Interviewer: A loop tyrosine, offering both an aromatic face and a hydroxyl, stands out at this site on a rosid subtilisin-like protease fibronectin type-III domain-containing protein.

The target sequence is: MEPMLDASYLKATPFAYGAGNVQPNHAMDPGLIYDLTIYDYLNFLCAHHYNKSQINLFSDKPYACPKSFSLADFNYPSIAVPNLSADSVTITRIVTNVGSPGTYRVRVKAPAGVWVTIKPRRMKFKVIGEKKKFKVILKPKVEGKPRGYVFGELVWSDGKHHVRSPLVMKHTEN

The starting minibinder, 63 residues long, is: GGSYMKKRKKILKKQIKKVKIMIGLIKEALKKKDIGKEFRADLEFLLSMYQEQLEQLKYMYNQ

A model of the two together, with the target as the first chain:
């Protein structure tokens, strides 16, 4: 019952966060895009533990699921951690510059009960098409952890473009 | 010139092609009757995400 809701929650909640006057698909040029490959899609299905027959519906060739793939590392704009335990979690994202050369700096609104660290805090793109990786480090606070889902946001900006990445997570008991 | 805009359009067109392929594969899988409730829900989530990404990429491509 509860696992059935996690996928729907991931889809709905990041877009509902600013639902008042915010257009989910409004015309924006963020300057950076999150790359996705065919293998990212297959790995997403692997992380949900679907069987080989289900996975191979999407592949002309047999696909071997990797031994490990964190669902949190699926390279899309939202960052969702439905079971944030007492240990720190490090999430990796890869972006591609599709705007002019420039330097992006990050701003963070941390979700309640969570310390958020972004490394690096600046990304300089010298050319179009250049890719850069950044890490989001989530550490639950010792106290003040609400029940239910908590929401935050990180924004990369070069002064002209704004690349918004909602943060959604739920603290585990313990 | 136009070198910057040519490179940008090439990158965006490549990404659009990838996303369209993934959308097609997901739609074909969703046509199957007996794929299970949980699997269908995950596929519908992925479809929605890729469709949104496609619309954003198309907008950026036409700028």
């Amino acid at each position: 019952m509860e696992p059935m809701l996690d996928a729907s929650y991931l889809k709905a909640t990041p877009f509902a966060y600013g639902a008042g006057n915010v257009q989910p698909n409004h015309a924006m040029d963020p300057g950076l895009i999150y790359d996705l490959t065919i293998y990212d899609y297959l790995n997403f299905l692997c992380a949900h533990h679907y069987n080989k027959s289900q996975i191979n519906l999407f592949s002309d060739k047999p696909y071997a699921c990797p031994k490990s793939f964190s669902l949190a590392d699926f390279n899309y704009p939202s960052i969702a951690v439905p079971n944030l335990s007492a240990d720190s979690v490090t999430i990796t994202r890869i972006v591609t510059n599709v705007g002019s050369p420039g330097t992006y700096r990050v701003r963070v609104k941390a979700p309640a009960g969570v310390w958020v660290t972004i490394k690096p805090r600046r990304m300089k793109f010298k050319v179009i098409g250049e890719k850069k990786k950044f890490k989001v480090i989530l550490k639950p606070k010792v106290e003040g952890k609400p029940r239910g889902y908590v929401f935050g946001e990180l924004v990369w900006s070069d002064g002209k473009h704004h690349v918004r990445s909602p943060l959604v997570m739920k603290h585990t008991e313990n | 010139g136009g070198s910057y805009m040519k490179k940008r359009k090439k990158i965006l067109k490549k990404q659009i092609k990838k996303v369209k392929i993934m959308i097609g594969l997901i739609k074909e899988a969703l046509k199957k009757k007996d794929i299970g409730k949980e699997f269908r829900a995950d596929l519908e989530f992925l479809l929605s995400m890729y469709q949104e990404q496609l619309e954003q990429l198309k907008y950026m491509y036409n700028q």

How should we read the candidates?

Designer: All structures and outcomes are computed predictions, unconfirmed by experiment. Each candidate makes substitutions in the binder and is compared with the parent sequence, the best design so far.

Interviewer: Which direction does binding move with R8L/K18I?

Designer: Downward, by prediction. In helix 1, R8 forms a salt bridge with target D29 and a hydrogen bond to the target V98 backbone, while K18 grazes target L36. Leucine can make neither bond, but no reliable pose emerges, and neither substitution is isolated.

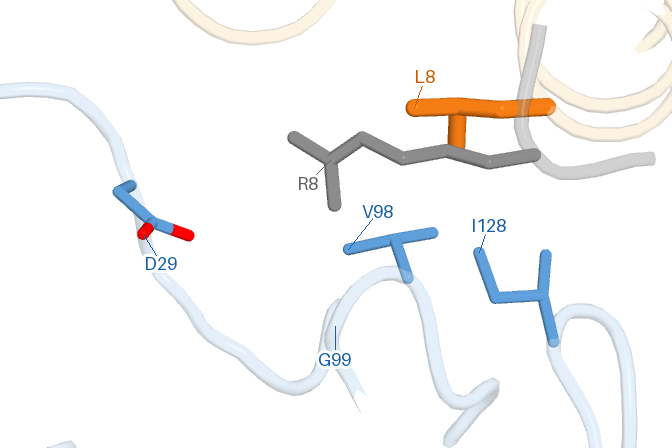
R8L, with the old side chain gray, the new one orange, and target D29, V98 and I128 blue. These views use one predicted model apiece and draw its polar contacts as dashes; the text counts only contacts that most of the models share.

Interviewer: For K32D, what is the direction of any change?

Designer: Upward: predicted binding improves, and this becomes the parent sequence. K32, in the binder's loop, rests against target L57, whereas aspartate has no lasting partner. The pose shifts, bringing binder L12 onto target I33 and binder Q15 to the target L36 backbone, so the benefit may be indirect.

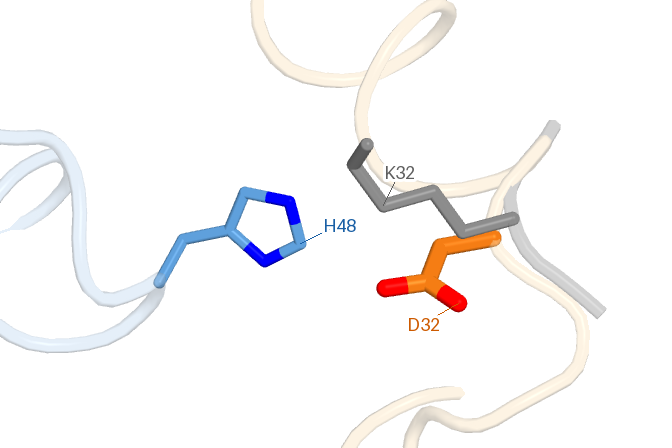
K32D near target H48, with the old binder overlaid on the new pose.

Interviewer: True or false: E52A would boost affinity.

Designer: False; predicted affinity stays level, so E52 remains. This helix 2 position trades contact with target F15 for target N21, suggesting the glutamate contributes little.

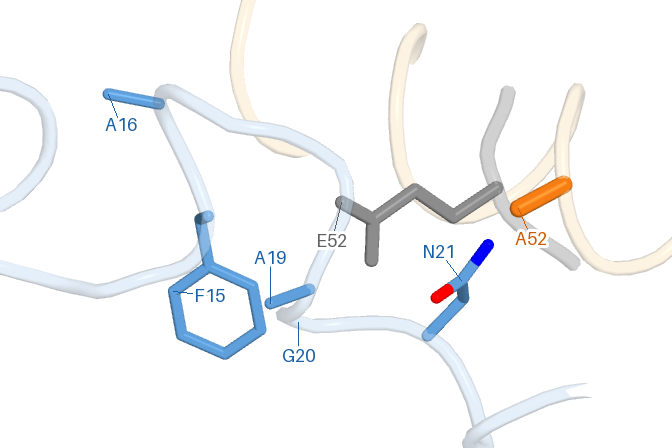
E52A near target F15 and N21.

Interviewer: Is F39K tolerated without loss of affinity?

Designer: Yes, with modelled affinity unchanged, though it isn't kept. Early in helix 2, F39 lies against target A47 and H48. Lysine retains the histidine contact and hydrogen-bonds to the alanine's backbone, apparently an even exchange for the ring.

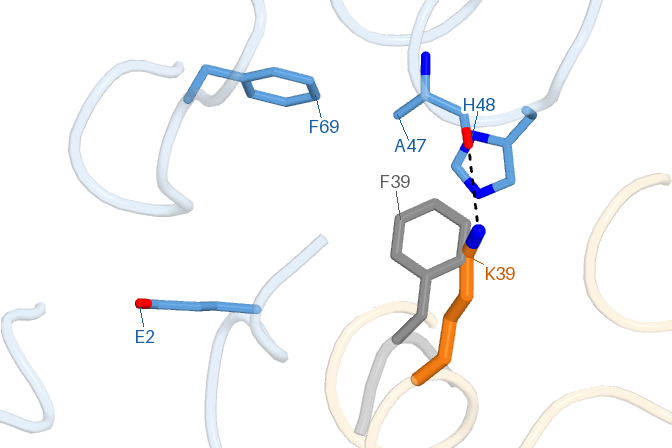
F39K beside target A47 and H48.

Interviewer: Does E38K disrupt association?

Designer: No, predicted association is unaffected, and the parent sequence stands. Binder E38 only brushes target E2, and lysine finds no stable contact, which may be why reversing the charge matters little.

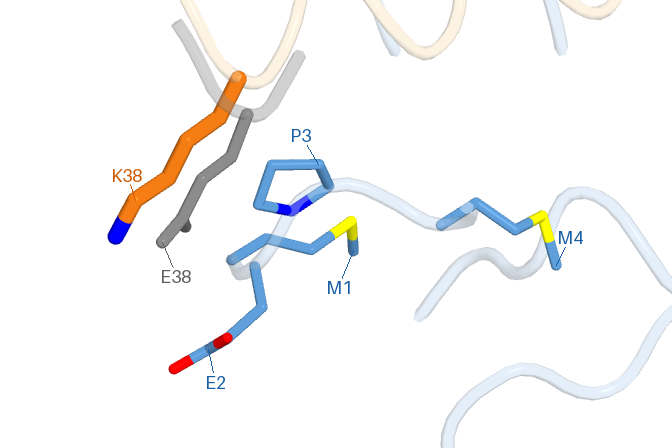
E38K near target M1 through M4.

Interviewer: Which way does binding move with A29T/D42F?

Designer: Downward in the model. Binder position 29 touches target H48 either way. In helix 2, phenylalanine keeps D42's contacts with target F69 and L71, but loses target M4 and the hydrogen bond to the target L5 backbone. That could explain the drop, although the threonine may contribute.

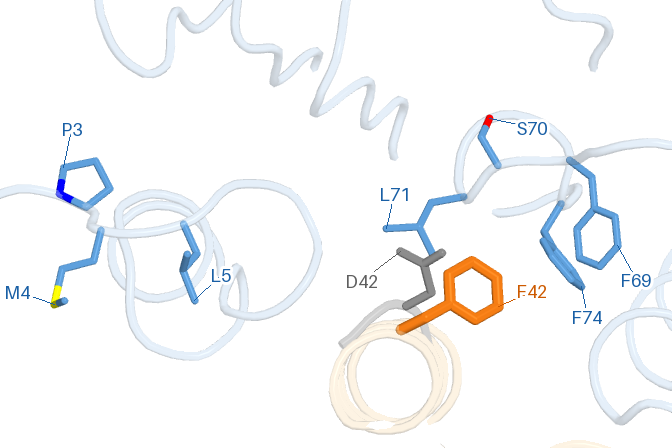
D42F among target M4, L5, F69 and L71.

Interviewer: For Q15I/L43I, how does binding change, if at all?

Designer: Predicted binding deteriorates sharply. In helix 1, Q15 hydrogen-bonds to the backbone of target Y34 and L36, which isoleucine's side chain cannot do. The binder also repositions, its residue 43 moving from target F44 to F58. Losing a polar anchor is a plausible cause, but the two effects can't be separated.

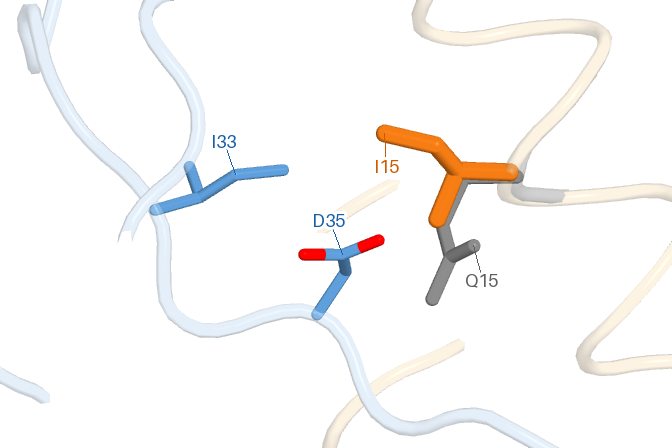
Q15I by target I33 and D35, with the old binder overlaid on the new pose.

Interviewer: True or false: E38V would raise affinity.

Designer: False; computed affinity stays level, and E38 remains. Like lysine, valine finds no steady partner on the target.

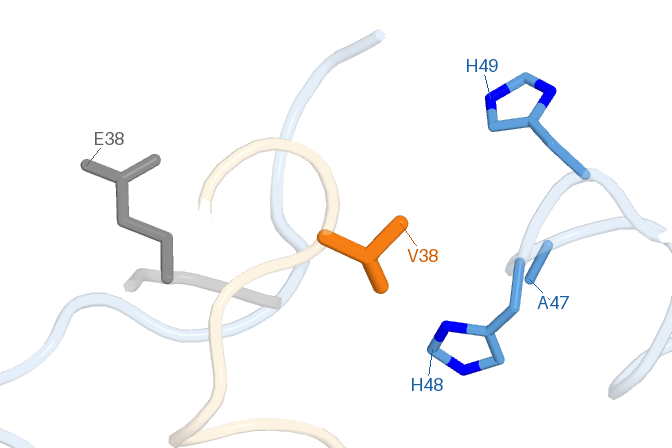
E38V near target A47, H48 and H49, with the old binder overlaid on the new pose.

Interviewer: Is L46K tolerated?

Designer: No, affinity is predicted to fall. L46, in helix 2, sits against target L71, F74 and Y76, the loop tyrosine. Lysine keeps only the tyrosine, and the pose shifts. This hydrophobic patch probably accommodates a charge poorly.

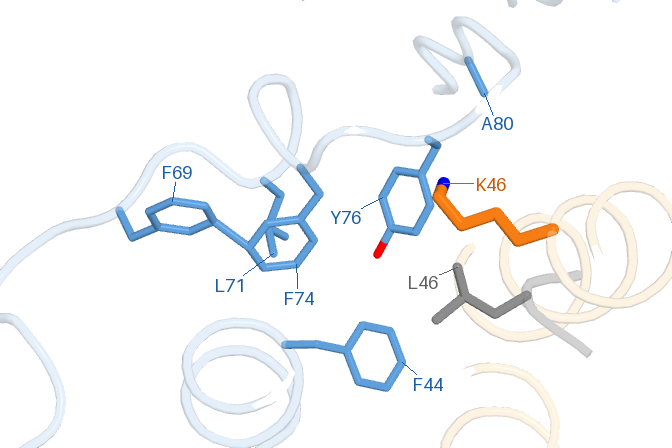
L46K among target L71, F74 and Y76.

Interviewer: Does Q56F disrupt association?

Designer: Yes, according to the prediction. Late in helix 2, Q56 touches target M28, while phenylalanine meets target P30 instead. Binder Q15 also loses its bond to target Y34, so the ring may disturb the fit elsewhere.

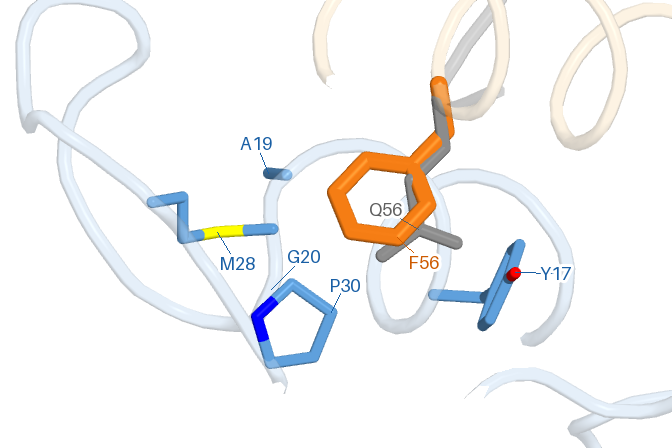
Q56F near target M28 and P30.

Interviewer: Which direction does binding take with F39R/E52Q?

Designer: Upward, as modelled, and both join K32D in the parent sequence. Where F39 simply rests on target A47 and H48, arginine hydrogen-bonds to the former's backbone and to the histidine, and reaches target F69. Binder Q52 only skims target F15. The contacts point to arginine, though this pair alone cannot establish that.

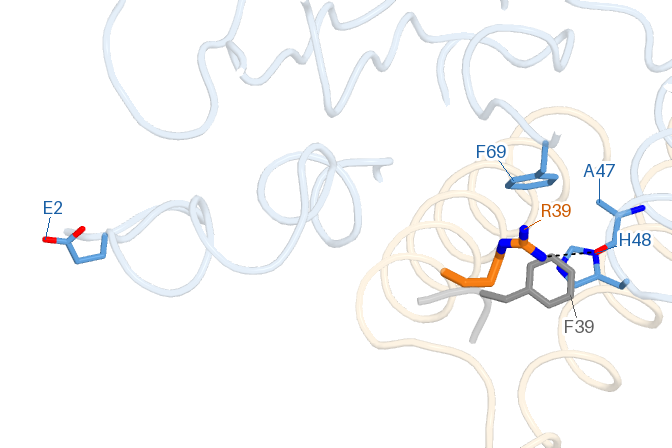
F39R beside target A47, H48 and F69.

Interviewer: For M49N, what is the direction of any change?

Designer: Upward: predicted binding improves, and M49N is carried forward. Midway along helix 2, methionine touches target F15 and Y76. Asparagine keeps the tyrosine and hydrogen-bonds to target S78, which binder F45 now touches too. A short amide seems to suit this polar edge of the hydrophobic patch.

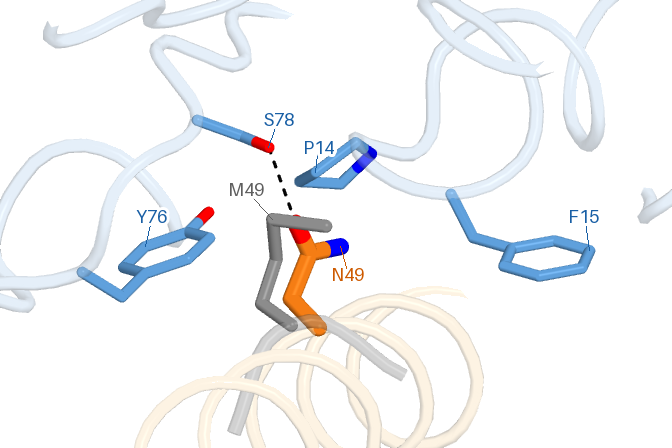
M49N near target F15, Y76 and S78.

Interviewer: True or false: R39F would boost affinity.

Designer: False; expected affinity goes down. Phenylalanine gives up the hydrogen bonds to target A47 and H48 and lies against target M1, E2 and P3. This single reversal shows that arginine contributes in the current parent sequence.

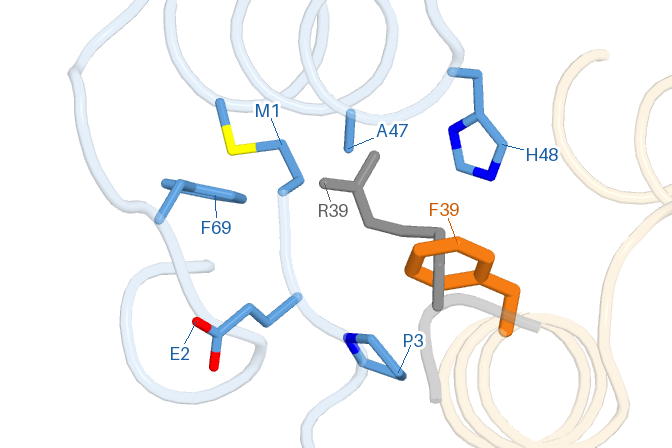
R39F with target M1, E2, P3, A47 and H48.

Interviewer: Is Q15R/R39E tolerated without loss of affinity?

Designer: No, the predicted loss is large. Binder R15 gains a salt bridge with target D35, but loses the bond to the target L36 backbone and approaches the like charge of target K131. Binder E39 still bonds to target H48, yet loses target A47 and F69. Either substitution, or both, could be responsible.

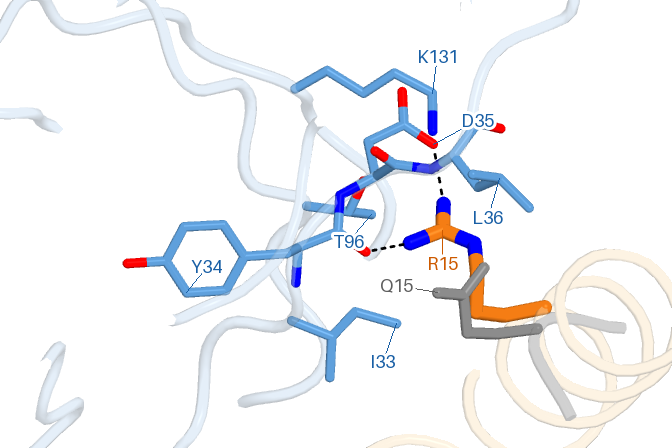
Q15R near target Y34, D35, L36 and K131.

Interviewer: Does Y4F disrupt association?

Designer: No, modelled association is unaffected, and Y4 stays. At the start of helix 1, removing the hydroxyl costs hydrogen bonds to the backbone of target G99 and S100. The ring still meets target G99 and I128, which appears sufficient.

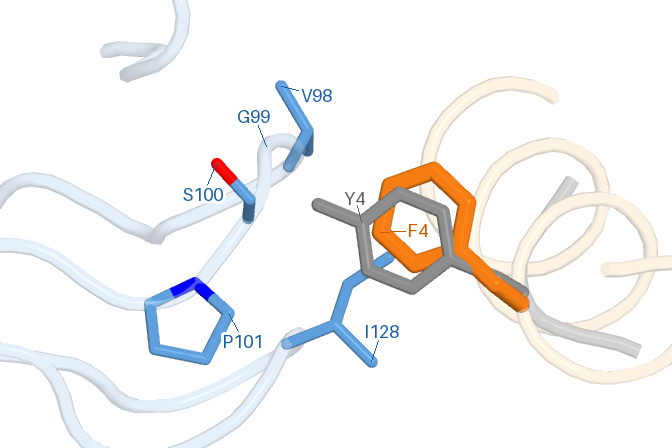
Y4F beside target G99, S100 and I128.

Interviewer: Which way does binding move with Q52E?

Designer: Nowhere; the prediction stays flat, so Q52 remains. In this parent sequence, glutamine hydrogen-bonds to target T13 and touches target F15, while glutamate holds neither. Those contacts seem dispensable, which supports arginine as the source of the F39R/E52Q gain.

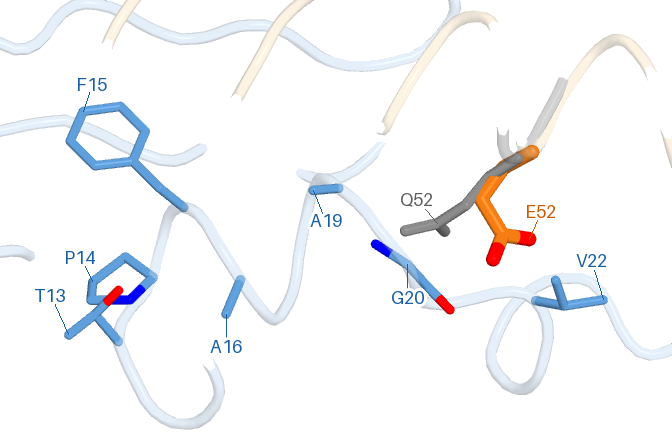
Q52E near target T13 and F15.

Interviewer: Which design ranks best overall?

Designer: K32D/F39R/M49N/E52Q, predicted to bind far better than the start, with a confidently modelled interface.

Its sequence is: GGSYMKKRKKILKKQIKKVKIMIGLIKEALKDKDIGKERRADLEFLLSNYQQQLEQLKYMYNQ

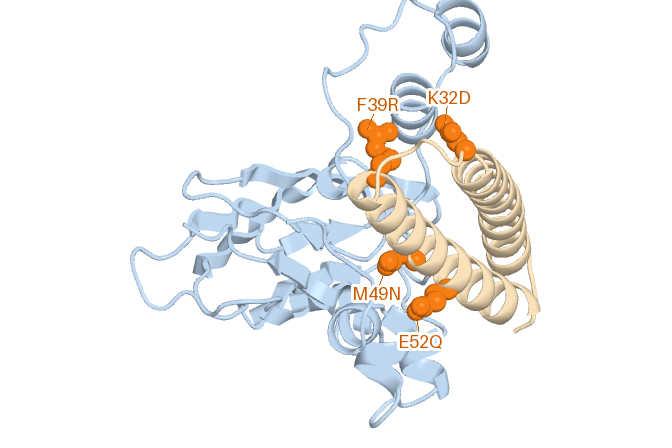
The final complex, with the target pale blue, the binder pale orange and side chains that differ from the start as orange spheres.

Interviewer: What does this target want from a binder?

Designer: The predictions favor a hydrophobic center bordered by well-placed hydrogen bonds. The binder's L46 covers target L71, F74 and Y76, while its M22 and L25 lie against target Y41 and F44. Around them, the favored binder residues are glutamine at 15 for the target Y34 and L36 backbone, arginine at 39 for target A47 and H48, and asparagine at 49 for target S78. Aspartate is preferred to lysine at binder position 32, and R8 is probably worth keeping opposite target D29.

Binder positions 4, 38 and 52 tolerate the alternatives tried. The predictions argue against lysine at 46 and phenylalanine at 39 or 56. Less certainly, since those substitutions come in pairs, they also discourage hydrophobic replacements at 8, 15, 18 and 42, and combining arginine at 15 with glutamate at 39.